# Editing a minibinder against a DUF2513 protein

The target is a DUF2513 domain-containing protein from Gammaproteobacteria.

Target sequence: MRIDYEFIEQILEVFLNSDSPIVNWQNFDDLDSDKFVFHMEIMADKNLVVGINITGDLCLRNFSKGYPDGYNIILVDWRLTADGHDFAAALTKPDILLTIKDKFRKEGLSAVIDVSKKIASKQVLKLLDE

Starting binder: HKRLVIISLLYQYIDDDGHIISIIVTPINDDDGVRYFLDVFDLNADDPNEPIESDEFDDDERADLEDALADAGLELEITDNGPRVRPLQ

The two are predicted to dock like this:
């Protein structure tokens, strides 16, 4: 499965638009579970999102009650890390998202994080020079 | 099409030996009602994916599940967002 940066942006919007600092499985509606688990796990690999529990795990897979054709998800709360918030602030800008989709669609998550944050930083520096 | 998704409930604590203990309740709905699995894991055990304790409760045995949770200082609370496991008040 290839990373879909528009889908990552949609996940990030759920965290940003929540009135609660915590989000869980129930905040996402009508999802492709394979696509959701893939993107959440790769975001966790980059320390963008963590579970609010002793281990920090997202708990998206409970193997003790797993089904061969499905998921057993442990209901835990999640939060964005500081790095997750920095990336979200950049990627949720429409011009940055369009640039990523147009020019960086095949790039890995590390490169997309770096590019998104660099574009956002340049925009902020322009405001300071005014 | 969406895959089957089953939601389990978690309570974790650190025991006196410093082990991370996970108590997991899995409600499964079928045509005959709700069945509950109660599993206890020691995440510091040699096989952390194998439960150290495992019980099953049918729909008419929910009081026995609630008693088992209460012995651990826990309750099963029904909320607008579904069931939760939390410390007794």
């Amino acid at each position: 499965m290839r990373i879909d940066y528009e889908f990552i942006e949609q996940i990030l919007e759920v965290f940003l638009n929540s009135d609660s600092p915590i989000v869980n499985w129930q905040n996402f509606d009508d999802l492709d579970s394979d696509k959701f688990v893939f993107h959440m796990e790769i975001m966790a690999d980059k320390n963008l999102v963590v579970g609010i529990n002793i281990t920090g795990d997202l708990c998206l897979r409970n193997f003790s009650k797993g089904y061969p054709d499905g998921y057993n998800i442990i209901l835990v709360d999640w939060r964005l890390t500081a790095d997750g918030h920095d990336f979200a602030a950049a990627l949720t800008k429409p011009d940055i998202l369009l640039t990523i989709k147009d020019k960086f669609r095949k790039e890995g998550l590390s490169a997309v994080i770096d590019v998104s944050k660099k574009i956002a930083s340049k925009q902020v520096l322009k405001l300071l020079d005014e | 099409h969406k895959r089957l998704v089953i939601i389990s409930l978690l309570y974790q604590y650190i025991d006196d030996d410093g082990h991370i203990i996970s108590i997991i309740v899995t409600p499964i709905n079928d045509d005959d009602g709700v069945r509950y699995f109660l599993d206890v894991f020691d995440l510091n055990a040699d096989d952390p994916n194998e439960p150290i304790e495992s019980d099953e409760f049918d729909d008419d045995e929910r009081a026995d599940l609630e008693d088992a949770l209460a012995d651990a200082g826990l309750e099963l609370e029904i909320t607008d967002n579904g069931p939760r496991v939390r410390p007794l008040q």

All structures and binding outcomes here are computed predictions, with no measured affinities behind them.

## The binder's first strand and its neighbours

Step 1. With isoleucine 6 to leucine and threonine 26 to aspartate, the binder's predicted affinity falls far below that of the current lead, the starting design. Binder Ile6 packs against target Tyr67 and Asn72 and makes backbone hydrogen bonds to target Tyr71 and Ile73, while binder Thr26 only grazes the target. The variant has no reliable pose. Leucine suits strands less well than isoleucine, which may contribute.

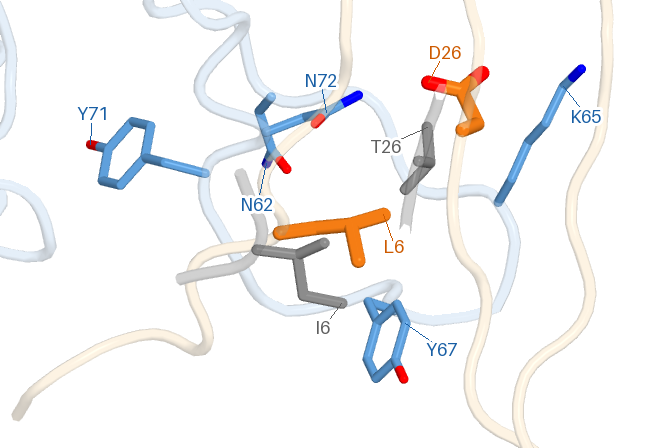
Isoleucine 6 to leucine and threonine 26 to aspartate near target Asn62, Tyr67 and Asn72, with old side chains gray, new ones orange and target residues blue. In every panel, a dashed line is a polar contact in that particular model; a bond that most other predictions lack is treated as absent in the text.

Step 2. Under leucine 10 to tyrosine, phenylalanine 41 to proline and arginine 84 to tyrosine, modelled affinity moves sharply downward. All three original residues touch the target: Leu10 at its Ile74 and Val76, Phe41 at its Ser64, and Arg84 at its Gln26 and Leu75. No convincing complex emerges, possibly in part because proline disrupts the binder's fourth strand.

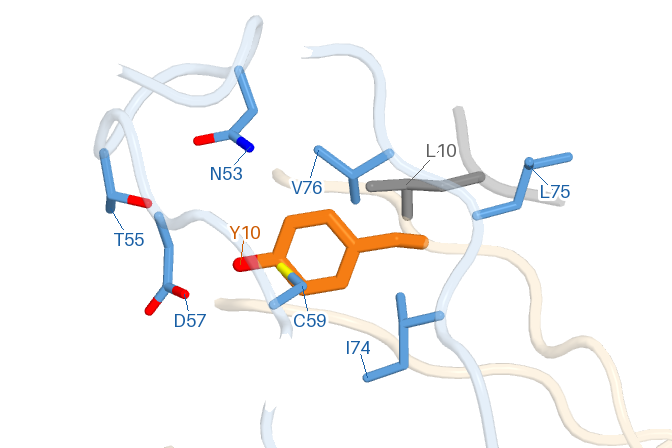
Leucine 10 to tyrosine beside target Asn53, Ile74 and Val76.

Step 3. If isoleucine 7 to asparagine, leucine 10 to valine and glutamine 12 to asparagine are tested, the binder should come out far behind the current lead. Binder Ile7 lies on a hydrophobic patch of target Trp25, Ile73 and Leu75, where a polar amide is probably a poor fit. The other edits shorten side chains that reach target Ile74, Val76 and Ile54. The new pose is too uncertain to read.

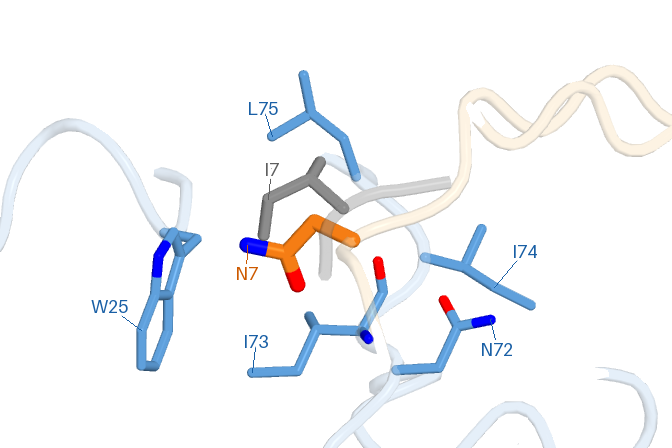
Isoleucine 7 to asparagine, overlaid on the earlier pose, near target Trp25, Ile73 and Leu75.

Step 4. Carrying valine 5 to methionine and phenylalanine 41 to glutamate, the binder is predicted to bind less well than the current lead. Binder Met5 keeps valine's contacts with target Trp25 and Ile73 and adds Ser33. Binder Glu41 trades packing on target Ser64 for a salt bridge to Arg61. However, binder Ile6 and Ile7 lose packing on target Asn72 and Leu75 respectively, which may outweigh those gains.

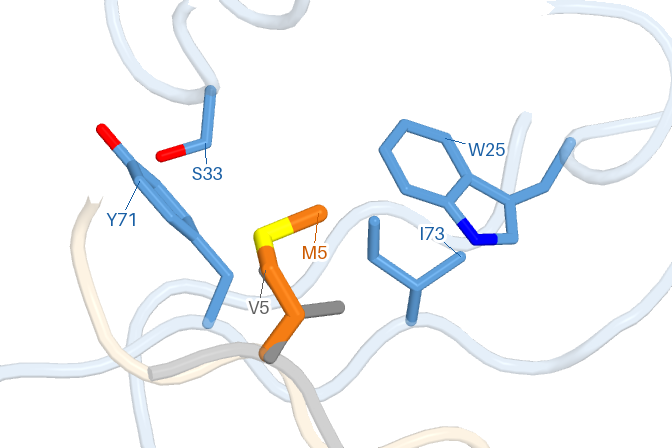
Valine 5 to methionine beside target Trp25, Ser33 and Ile73.

## The binder's N-terminal loop

Step 5. If leucine 4 to phenylalanine and tyrosine 13 to leucine are introduced, binding is expected to weaken. Binder Leu4 rests against target Tyr67 and pairs its backbone with target Tyr71, whereas binder Tyr13 hardly reaches the target. A rigid ring may fit badly at position 4, though there is no dependable pose to check.

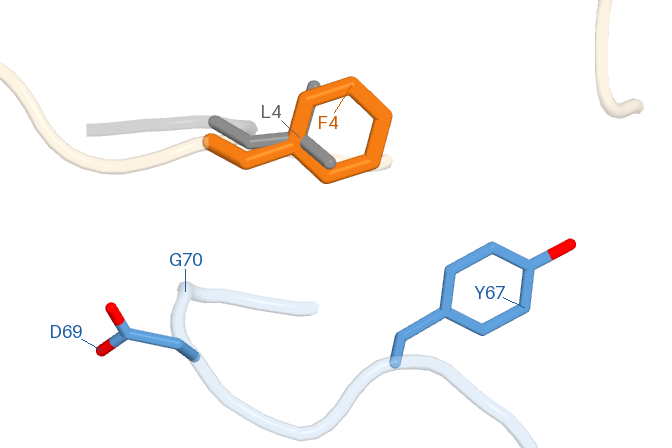
Leucine 4 to phenylalanine near target Tyr67, Asp69 and Gly70.

Step 6. Following leucine 4 to arginine, isoleucine 6 to phenylalanine and alanine 70 to aspartate, the complex is predicted to be less stable. Binder Arg4 keeps the backbone bond but loses the packing on target Tyr67. Binder Phe6 reproduces isoleucine's contacts, and binder position 70, in a helix, has no lasting contact either way. The lost packing is one possible cause.

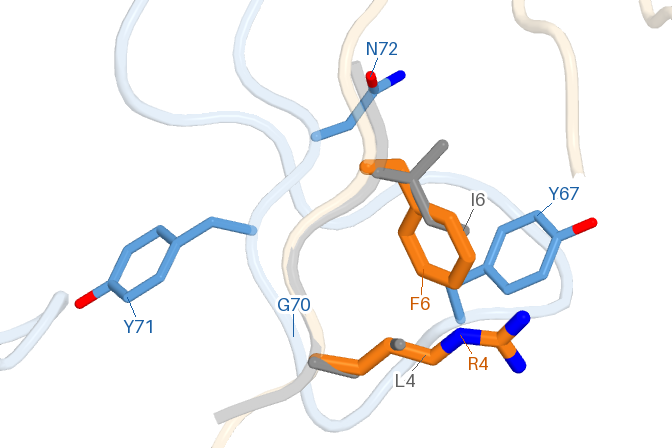
Isoleucine 6 to phenylalanine and leucine 4 to arginine near target Tyr67, Tyr71 and Asn72.

Step 7. With arginine 3 to asparagine and serine 8 to phenylalanine, predicted affinity falls. Binder Arg3 forms a salt bridge with target Asp34, and binder Ser8 hydrogen-bonds to target Asn62 and Asn72. Asparagine has no charge and phenylalanine no hydroxyl, so either edit could explain the loss. The variant cannot be placed reliably.

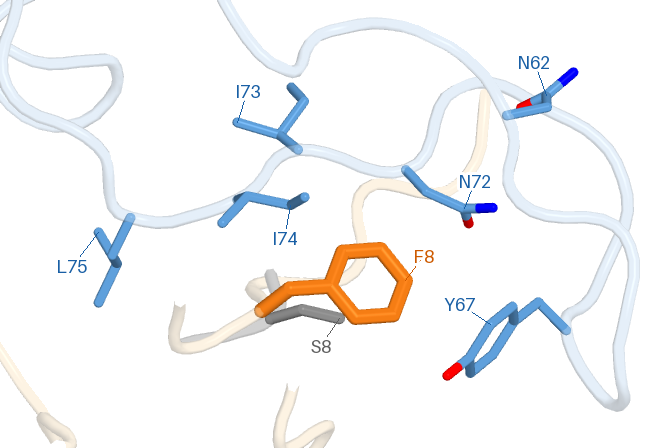
Serine 8 to phenylalanine near target Asn62, Asn72 and Ile74.

Step 8. Under histidine 1 to glycine, lysine 2 to asparagine and leucine 4 to alanine, modelled affinity moves upward, and this becomes the current lead. Binder Gly1 makes backbone hydrogen bonds with target Asp34, where histidine had no stable contact. Binder Asn2 gives up lysine's salt bridge to target Asp30 but packs on Asp32 and bonds to the Ser33 backbone. Binder Ala4 keeps leucine's contacts. Smaller side chains may let this loop settle closer.

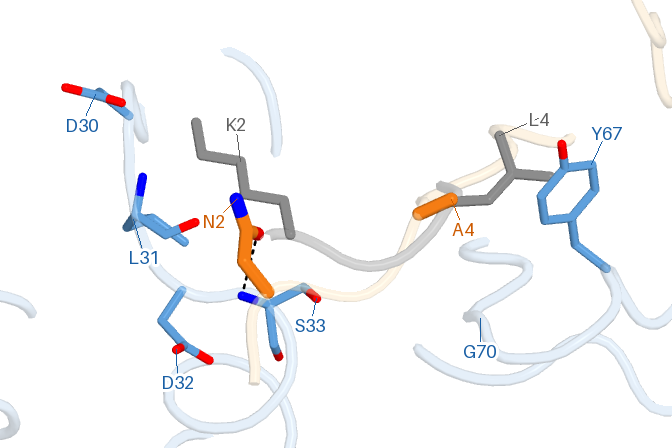
Leucine 4 to alanine and lysine 2 to asparagine near target Asp30, Asp32, Ser33 and Tyr67.

## The target surface from Thr55 to Tyr71

Step 9. If isoleucine 6 to tyrosine, leucine 9 to asparagine and valine 34 to threonine are tested, the binder should land far behind the current lead. Binder Tyr6 keeps the backbone pairing but loses the packing on target Tyr67 and Asn72. Binder Asn9 only brushes target Leu75, on which leucine packed, and binder position 34 stays off the interface. Binder Leu10 also loses target Val76, so the strand may be less snug overall.

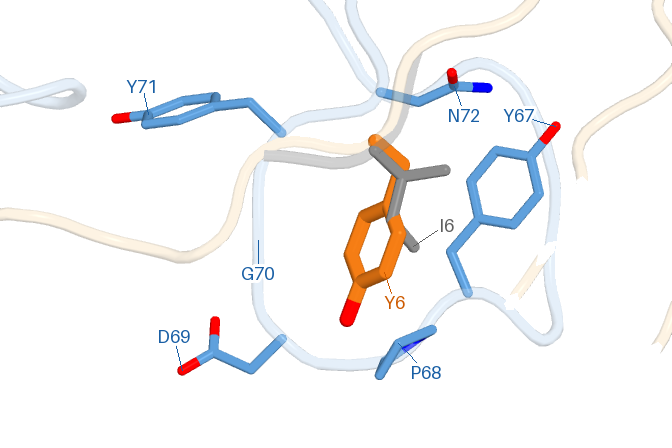
Isoleucine 6 to tyrosine near target Tyr67, Pro68 and Asn72.

Step 10. Carrying isoleucine 6 to tyrosine, leucine 9 to asparagine and serine 22 to glutamate, the binder is greatly improved in predicted binding and becomes the current lead. Binder Glu22 forms a salt bridge with target Arg61, where serine had no steady partner. Binder Tyr6 now packs on target Pro68 and Gly70, while Asn9 again makes little contact. The edits at 6 and 9 also appear in step 9, so the difference lies in gaining Glu22, keeping Val34, or both. The salt bridge is an appealing explanation.

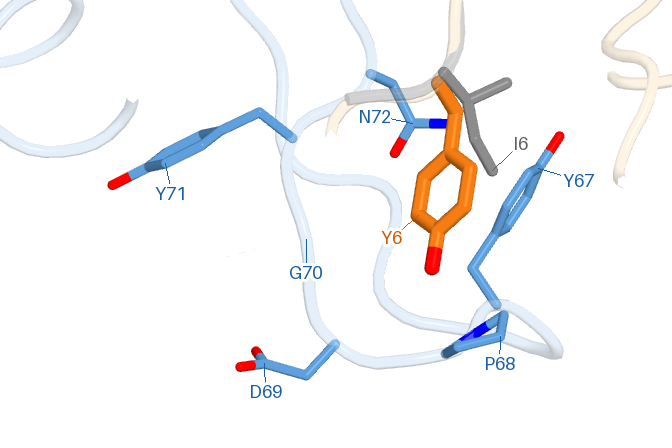
Isoleucine 6 to tyrosine beside target Pro68, Asp69 and Gly70.

Step 11. If leucine 43 to lysine and isoleucine 78 to glutamate are introduced, binding is expected to improve, and both edits join the current lead. Binder Lys43 packs on target Thr55, which leucine only skimmed, although it brings a positive charge near target Arg61. Binder position 78 has no persistent target contact. Binder Tyr6 gains a hydrogen bond to the target's Asp69 backbone, and binder Ile28 picks up target Pro68, so the benefit may be partly indirect.

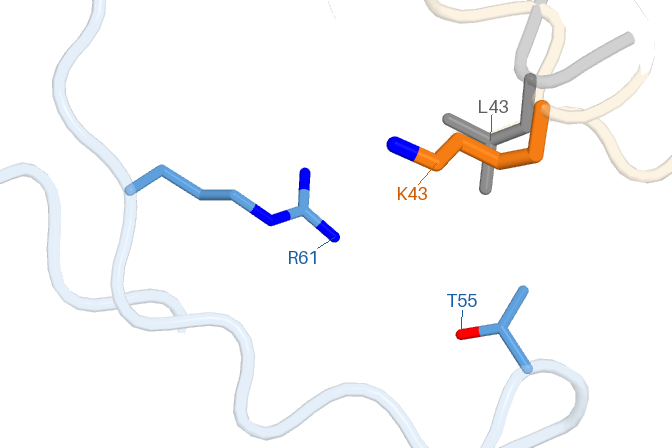
Leucine 43 to lysine beside target Thr55 and Arg61.

Step 12. Following alanine 4 to valine, isoleucine 28 to aspartate and lysine 43 to leucine, the modelled complex is much less stable, with no trustworthy pose. Binder Ile28 covers target Tyr67 and Pro68, ring surfaces that a carboxylate is unlikely to suit. Valine might also crowd the backbone bond from binder position 4 to target Tyr71, and leucine undoes the Lys43 edit.

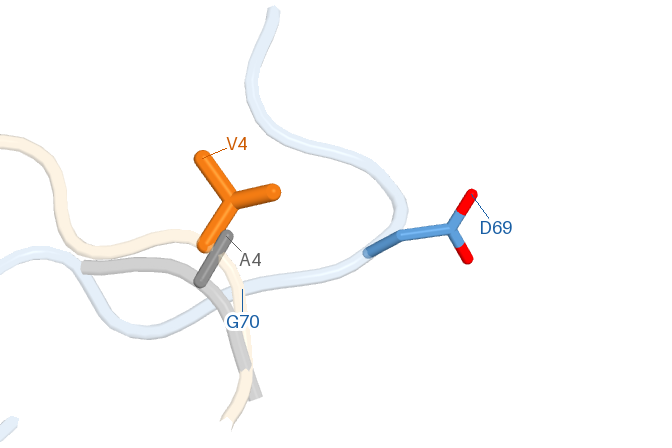
Alanine 4 to valine near target Asp69 and Gly70.

## Contacts around target Asp34, Arg61 and Tyr67

Step 13. With glycine 1 to histidine, glutamate 22 to aspartate and phenylalanine 37 to leucine, predicted affinity falls steeply. In the current lead, Gly1 bonds to target Asp34, Glu22 reaches target Arg61, and Phe37 packs on target Gly66 and Tyr67. Each edit could disturb one of these, but the variant's placement is too doubtful to tell.

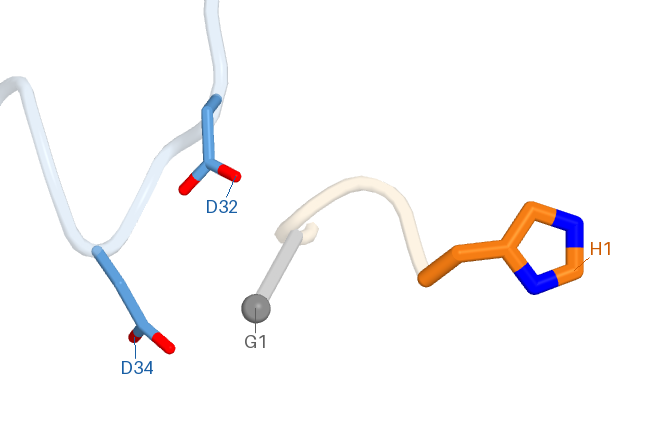
Glycine 1 to histidine, overlaid on the earlier pose, near target Asp32 and Asp34.

Step 14. Under isoleucine 7 to phenylalanine, glutamate 22 to glutamine and lysine 43 to tryptophan, computed affinity moves far downward. Binder Phe7 adds target Trp25 to its contacts, and binder Trp43 adds target Asp57. However, neutral Gln22 loses the salt bridge to target Arg61, and binder Tyr6 loses target Asp69 and Gly70. Extra bulk apparently cannot compensate.

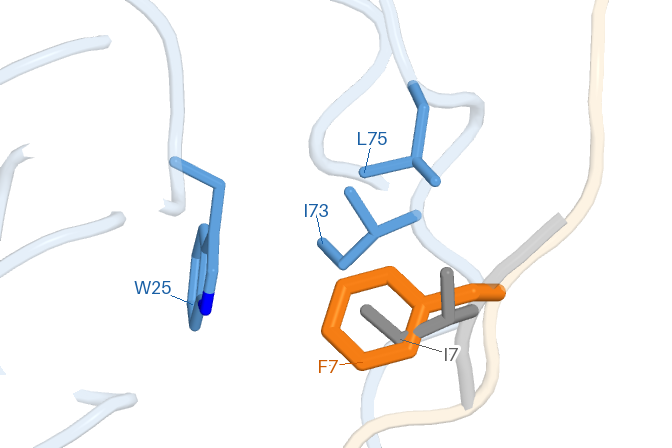
Isoleucine 7 to phenylalanine beside target Trp25, Ile73 and Leu75.

Step 15. If glycine 1 to histidine, tyrosine 6 to isoleucine and asparagine 9 to isoleucine are tested, the binder should trail the current lead by a wide margin. Binder His1 loses the backbone bonds to target Asp34. Binder Ile6 packs on target Phe63 and Tyr67 in place of tyrosine's hold on Pro68 through Gly70, and binder Ile9 finds no steady partner. Glu22 is unchanged, so it is evidently not enough by itself.

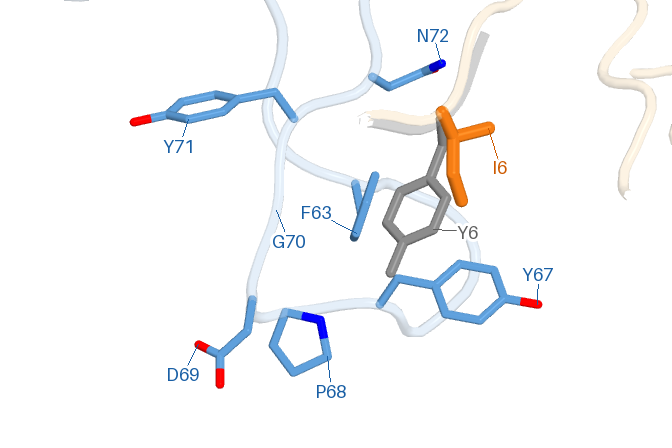
Tyrosine 6 to isoleucine near target Phe63, Tyr67, Pro68 and Gly70.

Step 16. Carrying arginine 3 to leucine and glutamate 22 to glutamine, the binder is severely impaired in predicted binding and has no credible pose. In the current lead, Arg3 forms salt bridges with target Asp34 and Asp69 and hydrogen-bonds to target Tyr71. Both edits remove a charge that complements the target, a likely reason for the loss.

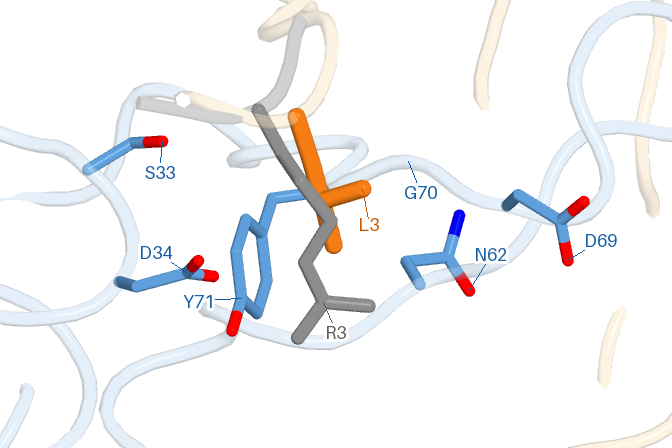
Arginine 3 to leucine near target Asp34, Asp69 and Tyr71.

Step 17. If arginine 3 to asparagine, tyrosine 6 to aspartate and isoleucine 28 to leucine are introduced, binding is expected to weaken greatly. The pose shifts: binder Asn3 has no stable contact, and Gly1 lets go of target Asp34. Binder Asp6 loses the backbone pairing with target Tyr71, while binder Leu28 merely grazes target Tyr67. The N-terminal end seems to come loose.

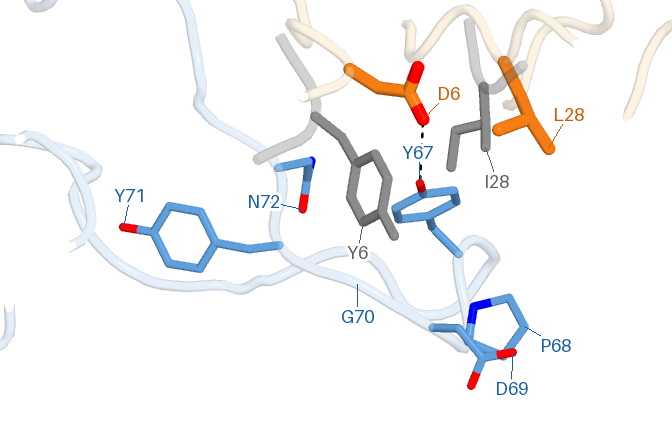
Tyrosine 6 to aspartate and isoleucine 28 to leucine near target Tyr67, Pro68 and Tyr71.

Step 18. Following glutamate 22 to aspartate and aspartate 39 to serine, the complex is predicted to be far less stable. Binder Asp22 keeps the charge but loses the salt bridge to target Arg61, presumably because it is too short. Binder Ser39 loses aspartate's hydrogen bond to target Tyr67, and binder Tyr6 slips off target Asp69 and Gly70. Either edit could be responsible.

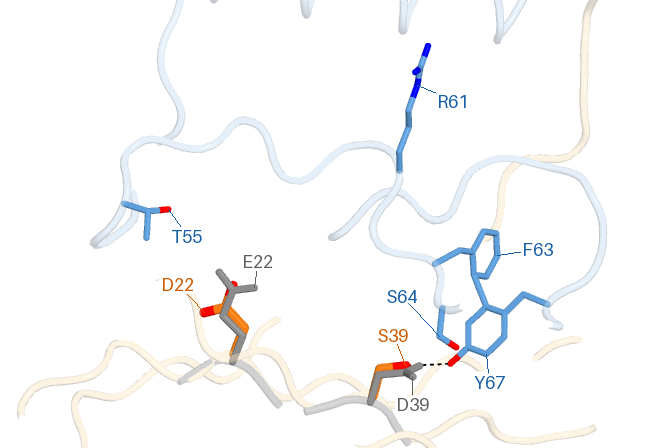
Aspartate 39 to serine and glutamate 22 to aspartate near target Arg61 and Tyr67.

## What this target wants from a binder

The best design is the one from step 11, predicted to bind far better than the start. It carries the edits of steps 8, 10 and 11.

Final binder: GNRAVYISNLYQYIDDDGHIIEIIVTPINDDDGVRYFLDVFDKNADDPNEPIESDEFDDDERADLEDALADAGLELEETDNGPRVRPLQ

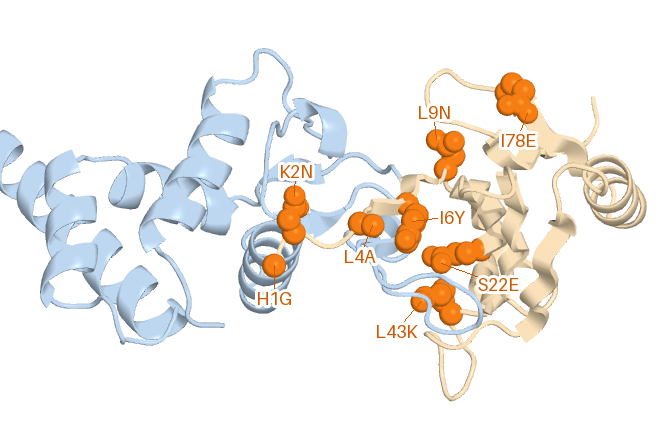
The whole final complex, with the target pale blue, the binder pale orange and side chains that differ from the start as orange spheres.

Every step combines edits, so single-position preferences are inferences. The predictions favor a binder whose residues 4 to 8 pair backbones with target Tyr71, Ile73 and Leu75. Aliphatic Val5, Ile7 and Leu10 cover the hydrophobic target surface around Trp25 and Ile73 to Val76. Binder Tyr6 does well when it reaches target Pro68 through Gly70, with binder Ile28, Phe37 and Asp39 engaging target Tyr67.

On either side, they favor long, complementary charges: binder Arg3 for target Asp34 and Asp69, and binder Glu22 for target Arg61. They also favor compact Gly1, Asn2 and Ala4 in the binder's N-terminal loop, and accept Lys43 against target Thr55.

The edits to avoid are those that neutralize binder Arg3, shorten or neutralize Glu22, enlarge Gly1 or Ala4, or put asparagine at 7 or aspartate at 6 or 28. Every variant containing one of these is predicted to bind worse.